The surface this binder covers on Alba, an archaeal DNA/RNA-binding protein, is mostly the exposed side of a helix, hydrophobic in the middle and polar at its far end. A lysine-bearing loop leads into it, and a neighboring helix adds a lysine and a phenylalanine along one edge.

Target: MPNNPDNAILIGSKPLMSYVLAVVTQLGNGKKEILIKARGNAISKAVDVAELLKNKFAPGTTIADIKTATEQMKSHDGRDVGVSTIAILIKKPA

Starting minibinder, 85 residues: QEPVRFSDFSPEQQAEIRRIFRKYRRVERGEASEEEVLELAREILRALRSFKGRSRSKLRRLLFPFGFFSADGSDEAAFDFFLNQ

Predicted structure:
Amino acid sequence: MPNNPDNAILIGSKPLMSYVLAVVTQLGNGKKEILIKARGNAISKAVDVAELLKNKFAPGTTIADIKTATEQMKSHDGRDVGVSTIAILIKKPA
Amino acid sequence: QEPVRFSDFSPEQQAEIRRIFRKYRRVERGEASEEEVLELAREILRALRSFKGRSRSKLRRLLFPFGFFSADGSDEAAFDFFLNQ
Repeated sequence: MPNNPDNAILIGSKPLMSYVLAVVTQLGNGKKEILIKARGNAISKAVDVAELLKNKFAPGTTIADIKTATEQMKSHDGRDVGVSTIAILIKKPA
Repeated sequence: QEPVRFSDFSPEQQAEIRRIFRKYRRVERGEASEEEVLELAREILRALRSFKGRSRSKLRRLLFPFGFFSADGSDEAAFDFFLNQ
């Protein structure tokens, strides 16, 4: 199966600032855009990362696009559940 | 592709990597302030600009994607031991 693009970061259980640091350093190392992705209760953390970048850690970056979706997943007991997802596109200024 | 080893760097570079990794660990533990994270980001980017040639390439591989030593792990135990001295 194809994987996510190399410029994507999947938000998980690490502290918020771990993700902020990762994005800031990748943008500073030459990446011109980063896709921040999250599911379920990690979505608020993904929004926090994007806002911290824009407002403090990487001023001049923009939130260029936000897409939401529902993914159907299996719970541990095999039932179908719909899980909300977000993908936030961050771009450096031209 | 060959794993990045700590011994691939000069002693001065190793000392710089050690300082970065210890601060990064504080970030991963949720112990760092926003200002400490900003300073650490600057330190990482300074190192990436100052290491040259193969050392820069190896440093980049060590730090990305998304964290220290996650890609291979071949030197991860050595770094953990070294940093916990």

All structures and binding effects here are a prediction model's presumably sensible guesses, with nothing measured.

At the start, binder Y24, V27, V37 and L40 gather around target L21, while binder I44 and L45 cover target T25. Binder E28 forms a salt bridge with target K14, binder E34 and E35 do so with target K56, and binder R60 hydrogen-bonds to target N29. Each variant is made from the incumbent, meaning the best design so far. Residues belong to the binder unless I label them as the target's.

I'd call G30->R with I44->Y and F64->S a heavy loser for predicted binding. The model can no longer place the binder reliably. Beforehand, loop residue G30 grazes target P15, I44 in helix 2 rests on target T25, and F64 in helix 3 has no consistent contact. Crowding by tyrosine or loss of glycine's flexibility could be responsible, but the mutations can't be separated.

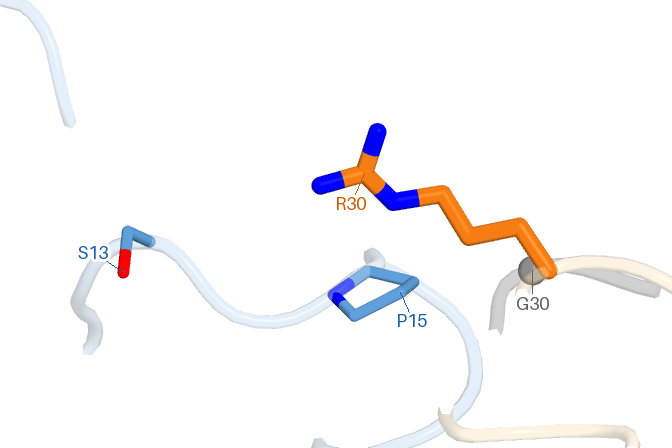
G30->R near target S13 and P15, with the variant laid onto the earlier pose, the old residue in gray, the new in orange and the target's in blue. In every panel, a dashed line is a polar contact in that particular model; a bond that most other predictions lack is treated as absent in the text.

Were the binder to take on I44->Q alone, the expected result would be a large loss of binding. Isoleucine lies against target T25, whose methyl group suits a nonpolar partner, whereas glutamine leaves no trustworthy docking. I infer that a polar amide is a poor substitute for that compact, branched hydrocarbon.

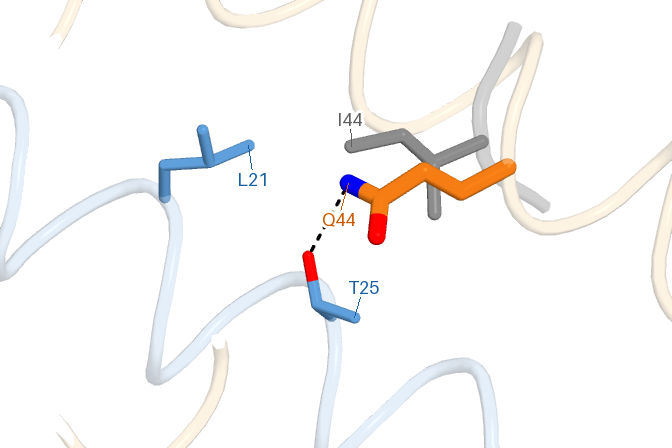
I44->Q beside target L21 and T25.

After E34->L, the binder should lose affinity relative to the incumbent. This helix 2 glutamate touches target M17, K56 and F57 while pairing its charge with the lysine. Leucine still reaches target M17 and K56 but cannot form the salt bridge. The binder shifts, and although V37 picks up target V20, it leaves target F57, I44 leaves target T25, and E35 loses its own bridge to target K56. The acid probably helps hold the helix in register.

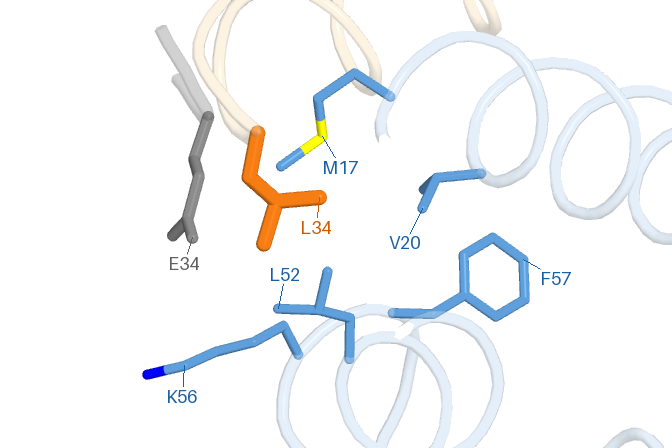
E34->L among target M17, V20, L52, K56 and F57.

Next to the incumbent, the V27->H variant is predicted to bind far worse. Valine in helix 1 nestles against target M17, S18 and L21, and with histidine the model finds no convincing arrangement. A larger, more polar ring presumably fits badly in this mostly hydrophobic spot.

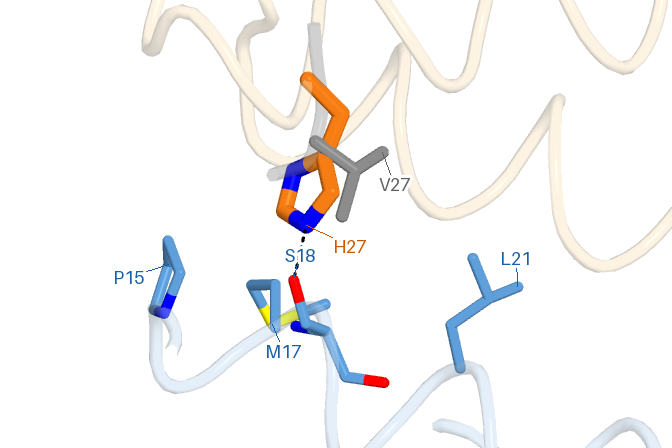
V27->H with target P15, M17, S18 and L21.

I'd call R60->E a winner for predicted binding, and it becomes the incumbent. Both side chains hydrogen-bond from helix 3 to target N29, so the visible gains lie elsewhere. R56 now also bonds to target N29, the G67 backbone bonds to target K14, and F68 meets target A22. An acid within this arginine- and lysine-rich stretch of the binder may ease repulsion and help the following loop settle.

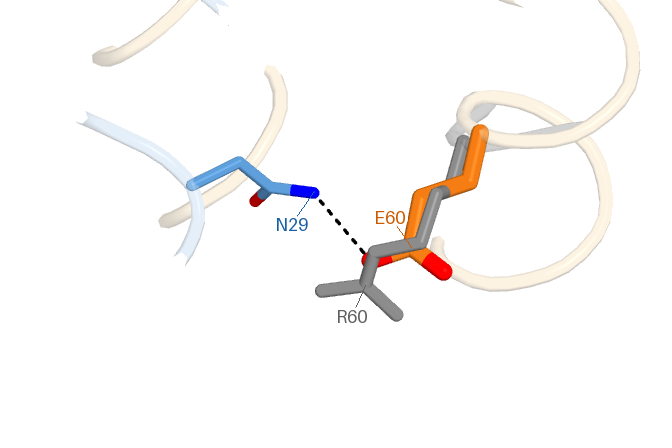
R60->E next to target N29.

Were the binder to take on L38->H, A41->F and I44->L, all in helix 2, modelled binding would fall sharply. In the incumbent, L38 touches target F57, I44 spans target L21 and T25, and little A41 just brushes target L21, V24 and T25. The variant has no dependable placement. I suspect phenylalanine is too bulky for position 41, though either companion could contribute.

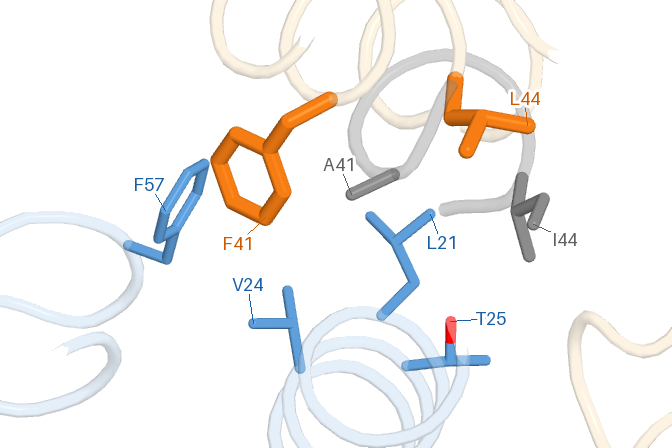
A41->F and I44->L facing target L21, V24, T25 and F57.

After L38->R, computed affinity is about level with the incumbent, which stays. Arginine keeps leucine's contact with target F57, plausibly through its long aliphatic stem. The binder's loop trades contacts: the backbone bond to target K14 passes from G67 to F68, F68 leaves target A22, and F69 moves from target I9 to target L21. Position 38 apparently doesn't require leucine.

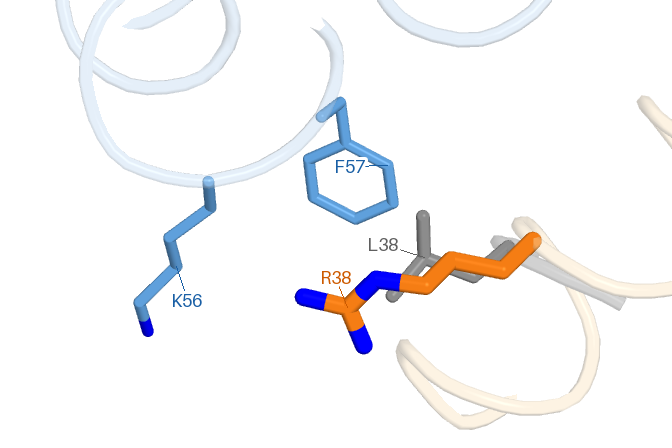
L38->R beside target K56 and F57.

Against the incumbent, the variant with L40->S, E60->D and F68->Y is expected to bind much worse. Serine in helix 2 still touches target L21, but V37 no longer does. Aspartate, a carbon shorter than glutamate, loses the hydrogen bond to target N29. In the loop, tyrosine gives up phenylalanine's contacts with target L21 and A22 and only skims target K14, while G67 and F69 also lose contacts. Thinner coverage of the hydrophobic center is a likely part of the cost.

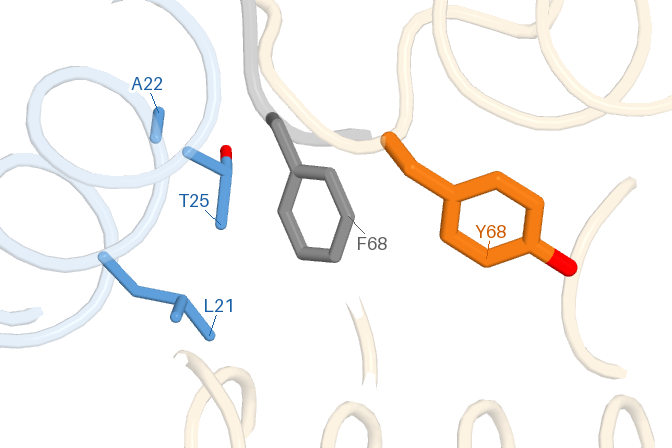
F68->Y with target L21, A22 and T25.

I'd call E28->Y with A41->N and I44->L a big loser in predicted affinity. The binder shifts, and position 28 in helix 1 exchanges its salt bridge to target K14 for contact with target F57 and a backbone hydrogen bond with target K56. N41 meets target V24, L44 keeps target T25 but not target L21, and loop contacts from G67 to F69 drop away. The new contacts seem to reflect a displaced binder more than a better fit.

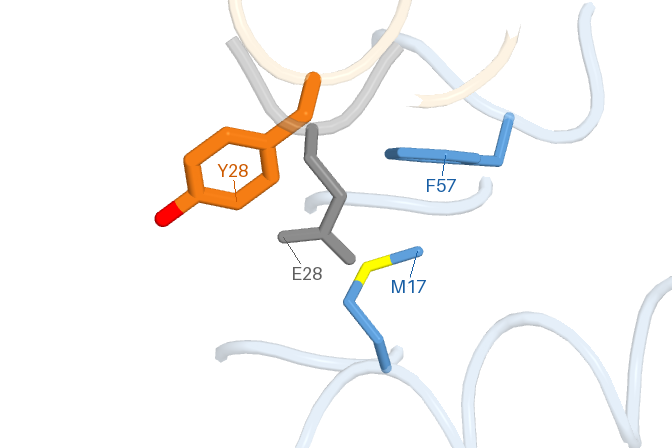
E28->Y near target M17 and F57, with the old binder laid onto the new pose.

Were the binder to take on F66->Y, I'd expect essentially no change in binding, so the incumbent stays. Neither ring at this loop position steadily engages the target, which may be why the added hydroxyl is tolerated. G67, F68 and F69 lose their respective contacts with target K14, A22 and I9, suggesting that those particular interactions are worth little.

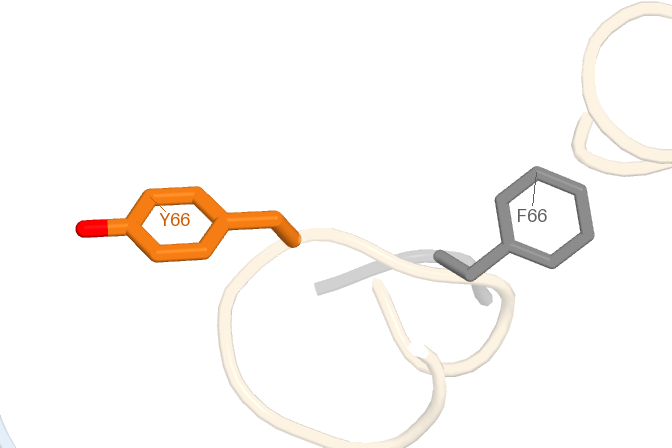
F66->Y, with the old binder laid onto the new pose and no target residue close enough to draw.

After L45->M, the binder is predicted to have less affinity than the incumbent. Leucine in helix 2 covers target T25, G28 and N29, while methionine retains only the glycine. Some loop contacts also go, including a backbone hydrogen bond from A71 to target Y19. Both side chains are hydrophobic, so I read this as shape, with branched leucine better filling the shallow space over a glycine.

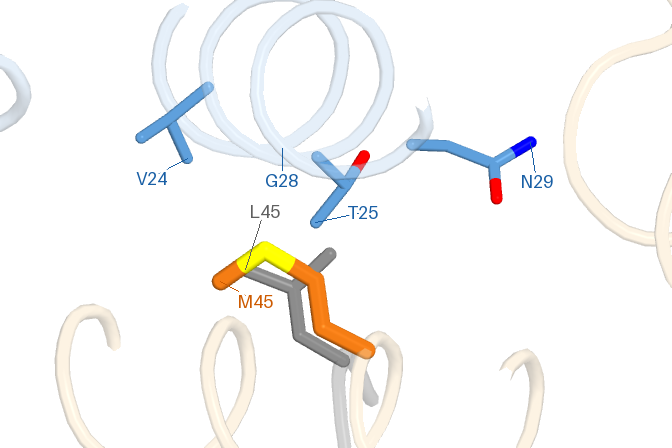
L45->M against target V24, T25, G28 and N29.

Next to the incumbent, the variant with E28->L, L38->A and S74->A binds better in the model, and all three mutations carry forward. Leucine gives up the salt bridge but stays against target K14, presumably along its hydrocarbon stem. A38 still reaches target F57, and loop position 74, previously without a steady contact, now lightly touches target K14. F69 moves onto target L21 and off target I9 and Q26. Better cover of the hydrophobic center could explain the gain, but no single mutation can claim it.

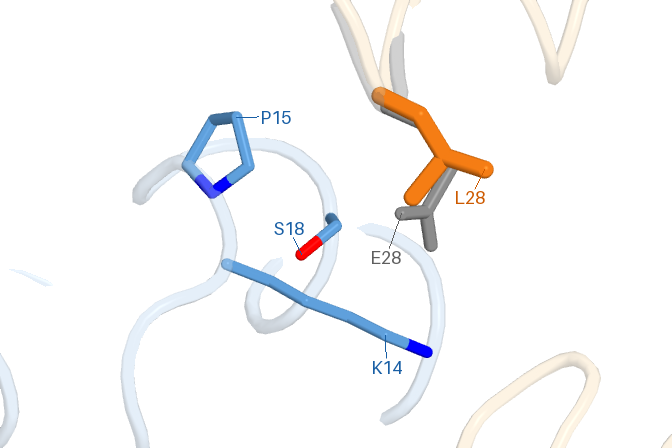
E28->L beside target K14, P15 and S18.

I'd call E34->Q with L40->F and E60->I a severe loser for computed binding. No reliable complex emerges. Glutamine removes the charge that pairs with target K56, phenylalanine adds bulk where L40 meets target L21, and isoleucine's side chain cannot hydrogen-bond to target N29. The lost charge echoes E34->L, although any of these could matter.

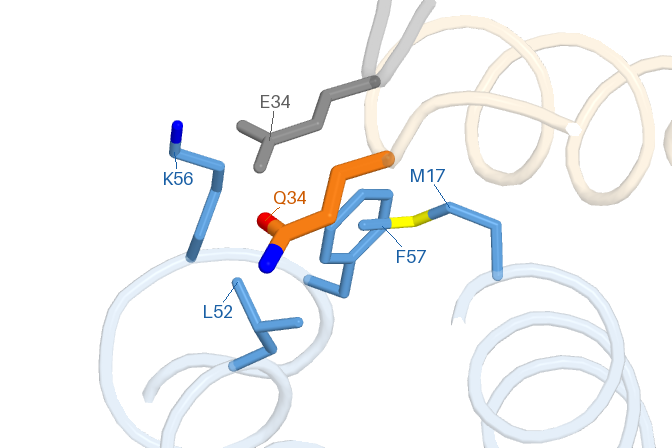
E34->Q among target M17, L52, K56 and F57, with the variant laid onto the earlier pose.

Were the binder to take on R56->K, E60->M and D72->K, the predicted result would be a loss of binding. Position 56 in helix 3 loses what is by now a faint contact with target N29, and methionine replaces the E60 hydrogen bond to that residue with a glancing touch. Loop position 72 has no stable contact either way. The missing bond is the simplest explanation, though the binder also becomes more positive.

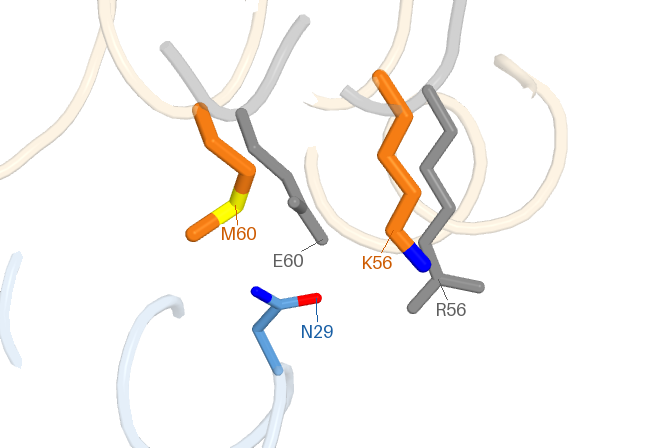
E60->M and R56->K around target N29.

After V27->T, L40->M and E60->Y, expected affinity drops far below the incumbent's. The docking becomes too uncertain to read, leaving only the old contacts to reason from. Threonine puts a hydroxyl where valine meets target M17 and S18, methionine changes the shape offered to target L21, and tyrosine replaces the partner of target N29 with a bulky ring. I can't apportion the damage.

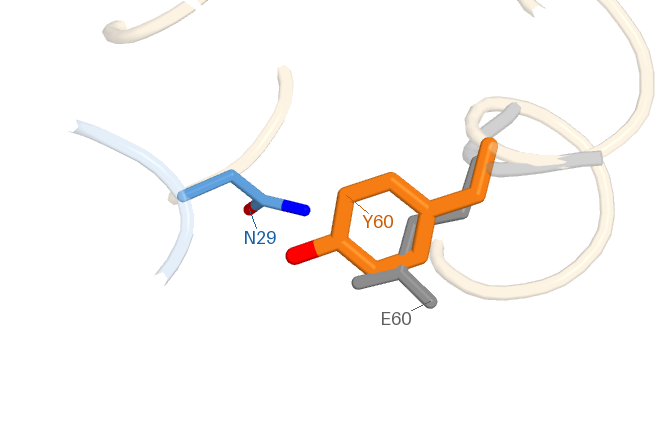
E60->Y near target N29, with the variant laid onto the earlier pose.

Compared with the incumbent, the variant with L28->Y, L48->S and R56->N is modelled to bind far worse. Tyrosine maintains contact with target K14, and position 56 remains marginal. Serine in helix 2, however, hardly reaches target N29, which L48 had leaned against. E60 swaps its bond to that asparagine for a salt bridge with target K31, and F64 leaves target T25 and Q26, while F69 regains target I9 and Q26. I suspect the looser fit around this end of the target helix outweighs those additions.

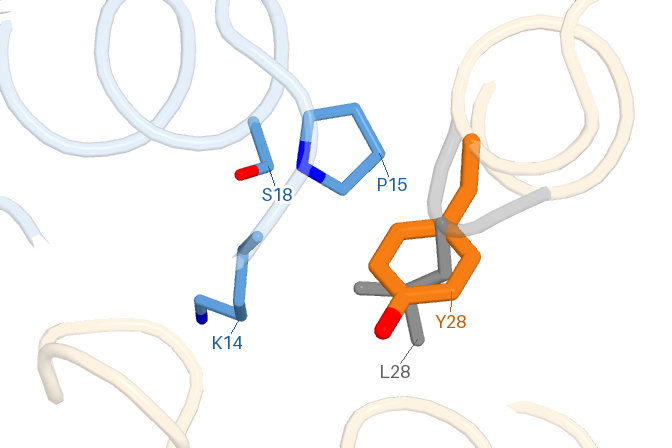
L28->Y with target K14, P15 and S18.

I'd call F64->H a loser for predicted binding. Although F64 has no consistent contact in the starting design, in the incumbent it lies across target T25 and Q26. Histidine holds neither, and the binder shifts. F69 moves over to those residues at the expense of target L21, while L28 loses target K14 and I44 loses target T25. The nonpolar ring appears to steady the wider interface.

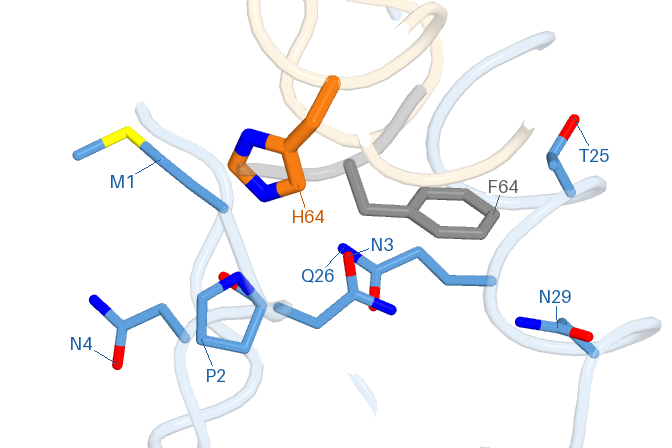
F64->H with target T25, Q26, N29 and the target's N-terminal residues.

Were the binder to take on L28->F, F64->L and S70->Q, binding would be expected to weaken. Phenylalanine preserves the contact with target K14, but L64 only grazes target T25, Q26 and N29, and loop position 70 loses its backbone hydrogen bond to target K14. Leucine may lack the ring's reach, which would agree with F64->H, but the other mutations could share the blame.

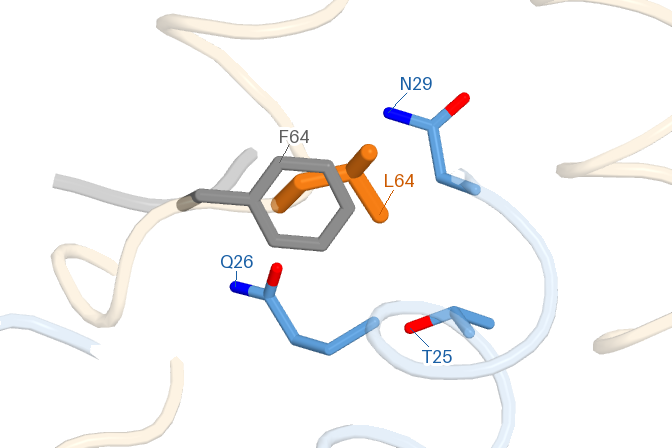
F64->L beside target T25, Q26 and N29.

The best design overall carries E28->L, L38->A, R60->E and S74->A. It is predicted to bind far better than the starting design, and the model is confident of its interface.

Final sequence: QEPVRFSDFSPEQQAEIRRIFRKYRRVLRGEASEEEVAELAREILRALRSFKGRSRSKLERLLFPFGFFSADGADEAAFDFFLNQ

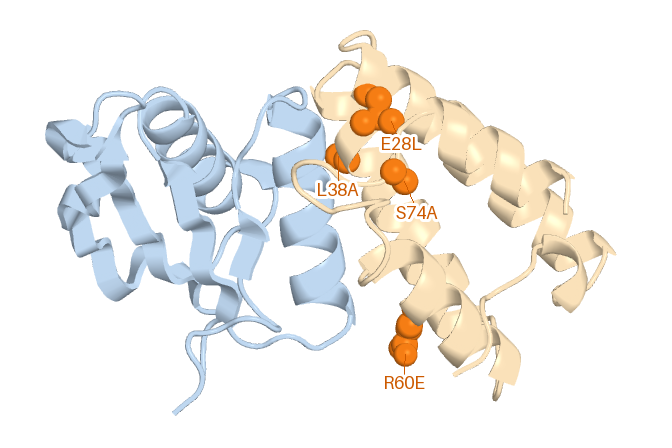
The whole final complex, with the target pale blue, the binder pale orange and side chains that differ from the start as orange spheres.

The predictions favor close-fitting nonpolar cover along target M17, L21 and T25, supplied by binder Y24, V27, V37, L40, I44, L45, F64 and F69. Single mutations give the clearest support for keeping a small hydrophobe at 27, isoleucine at 44, leucine at 45 and phenylalanine at 64.

At the edges, they favor glutamate at 34 to pair with target K56, and glutamate at 60 to hydrogen-bond with target N29, with L48 alongside. Target K14 can do without an acidic partner, since the best design meets it with L28 and the S70 backbone. There is some freedom at 38, where leucine, arginine and alanine all reach target F57, and at 66, which accepts either phenylalanine or tyrosine.

On these predictions, I'd avoid polar replacements in the hydrophobic center, removing the charge at 34, or assuming that one hydrophobe can stand in for another. Larger residues at 41, aromatics at 28, and replacements for L40 or the new E60 also look unpromising, though that evidence comes only from combined mutations.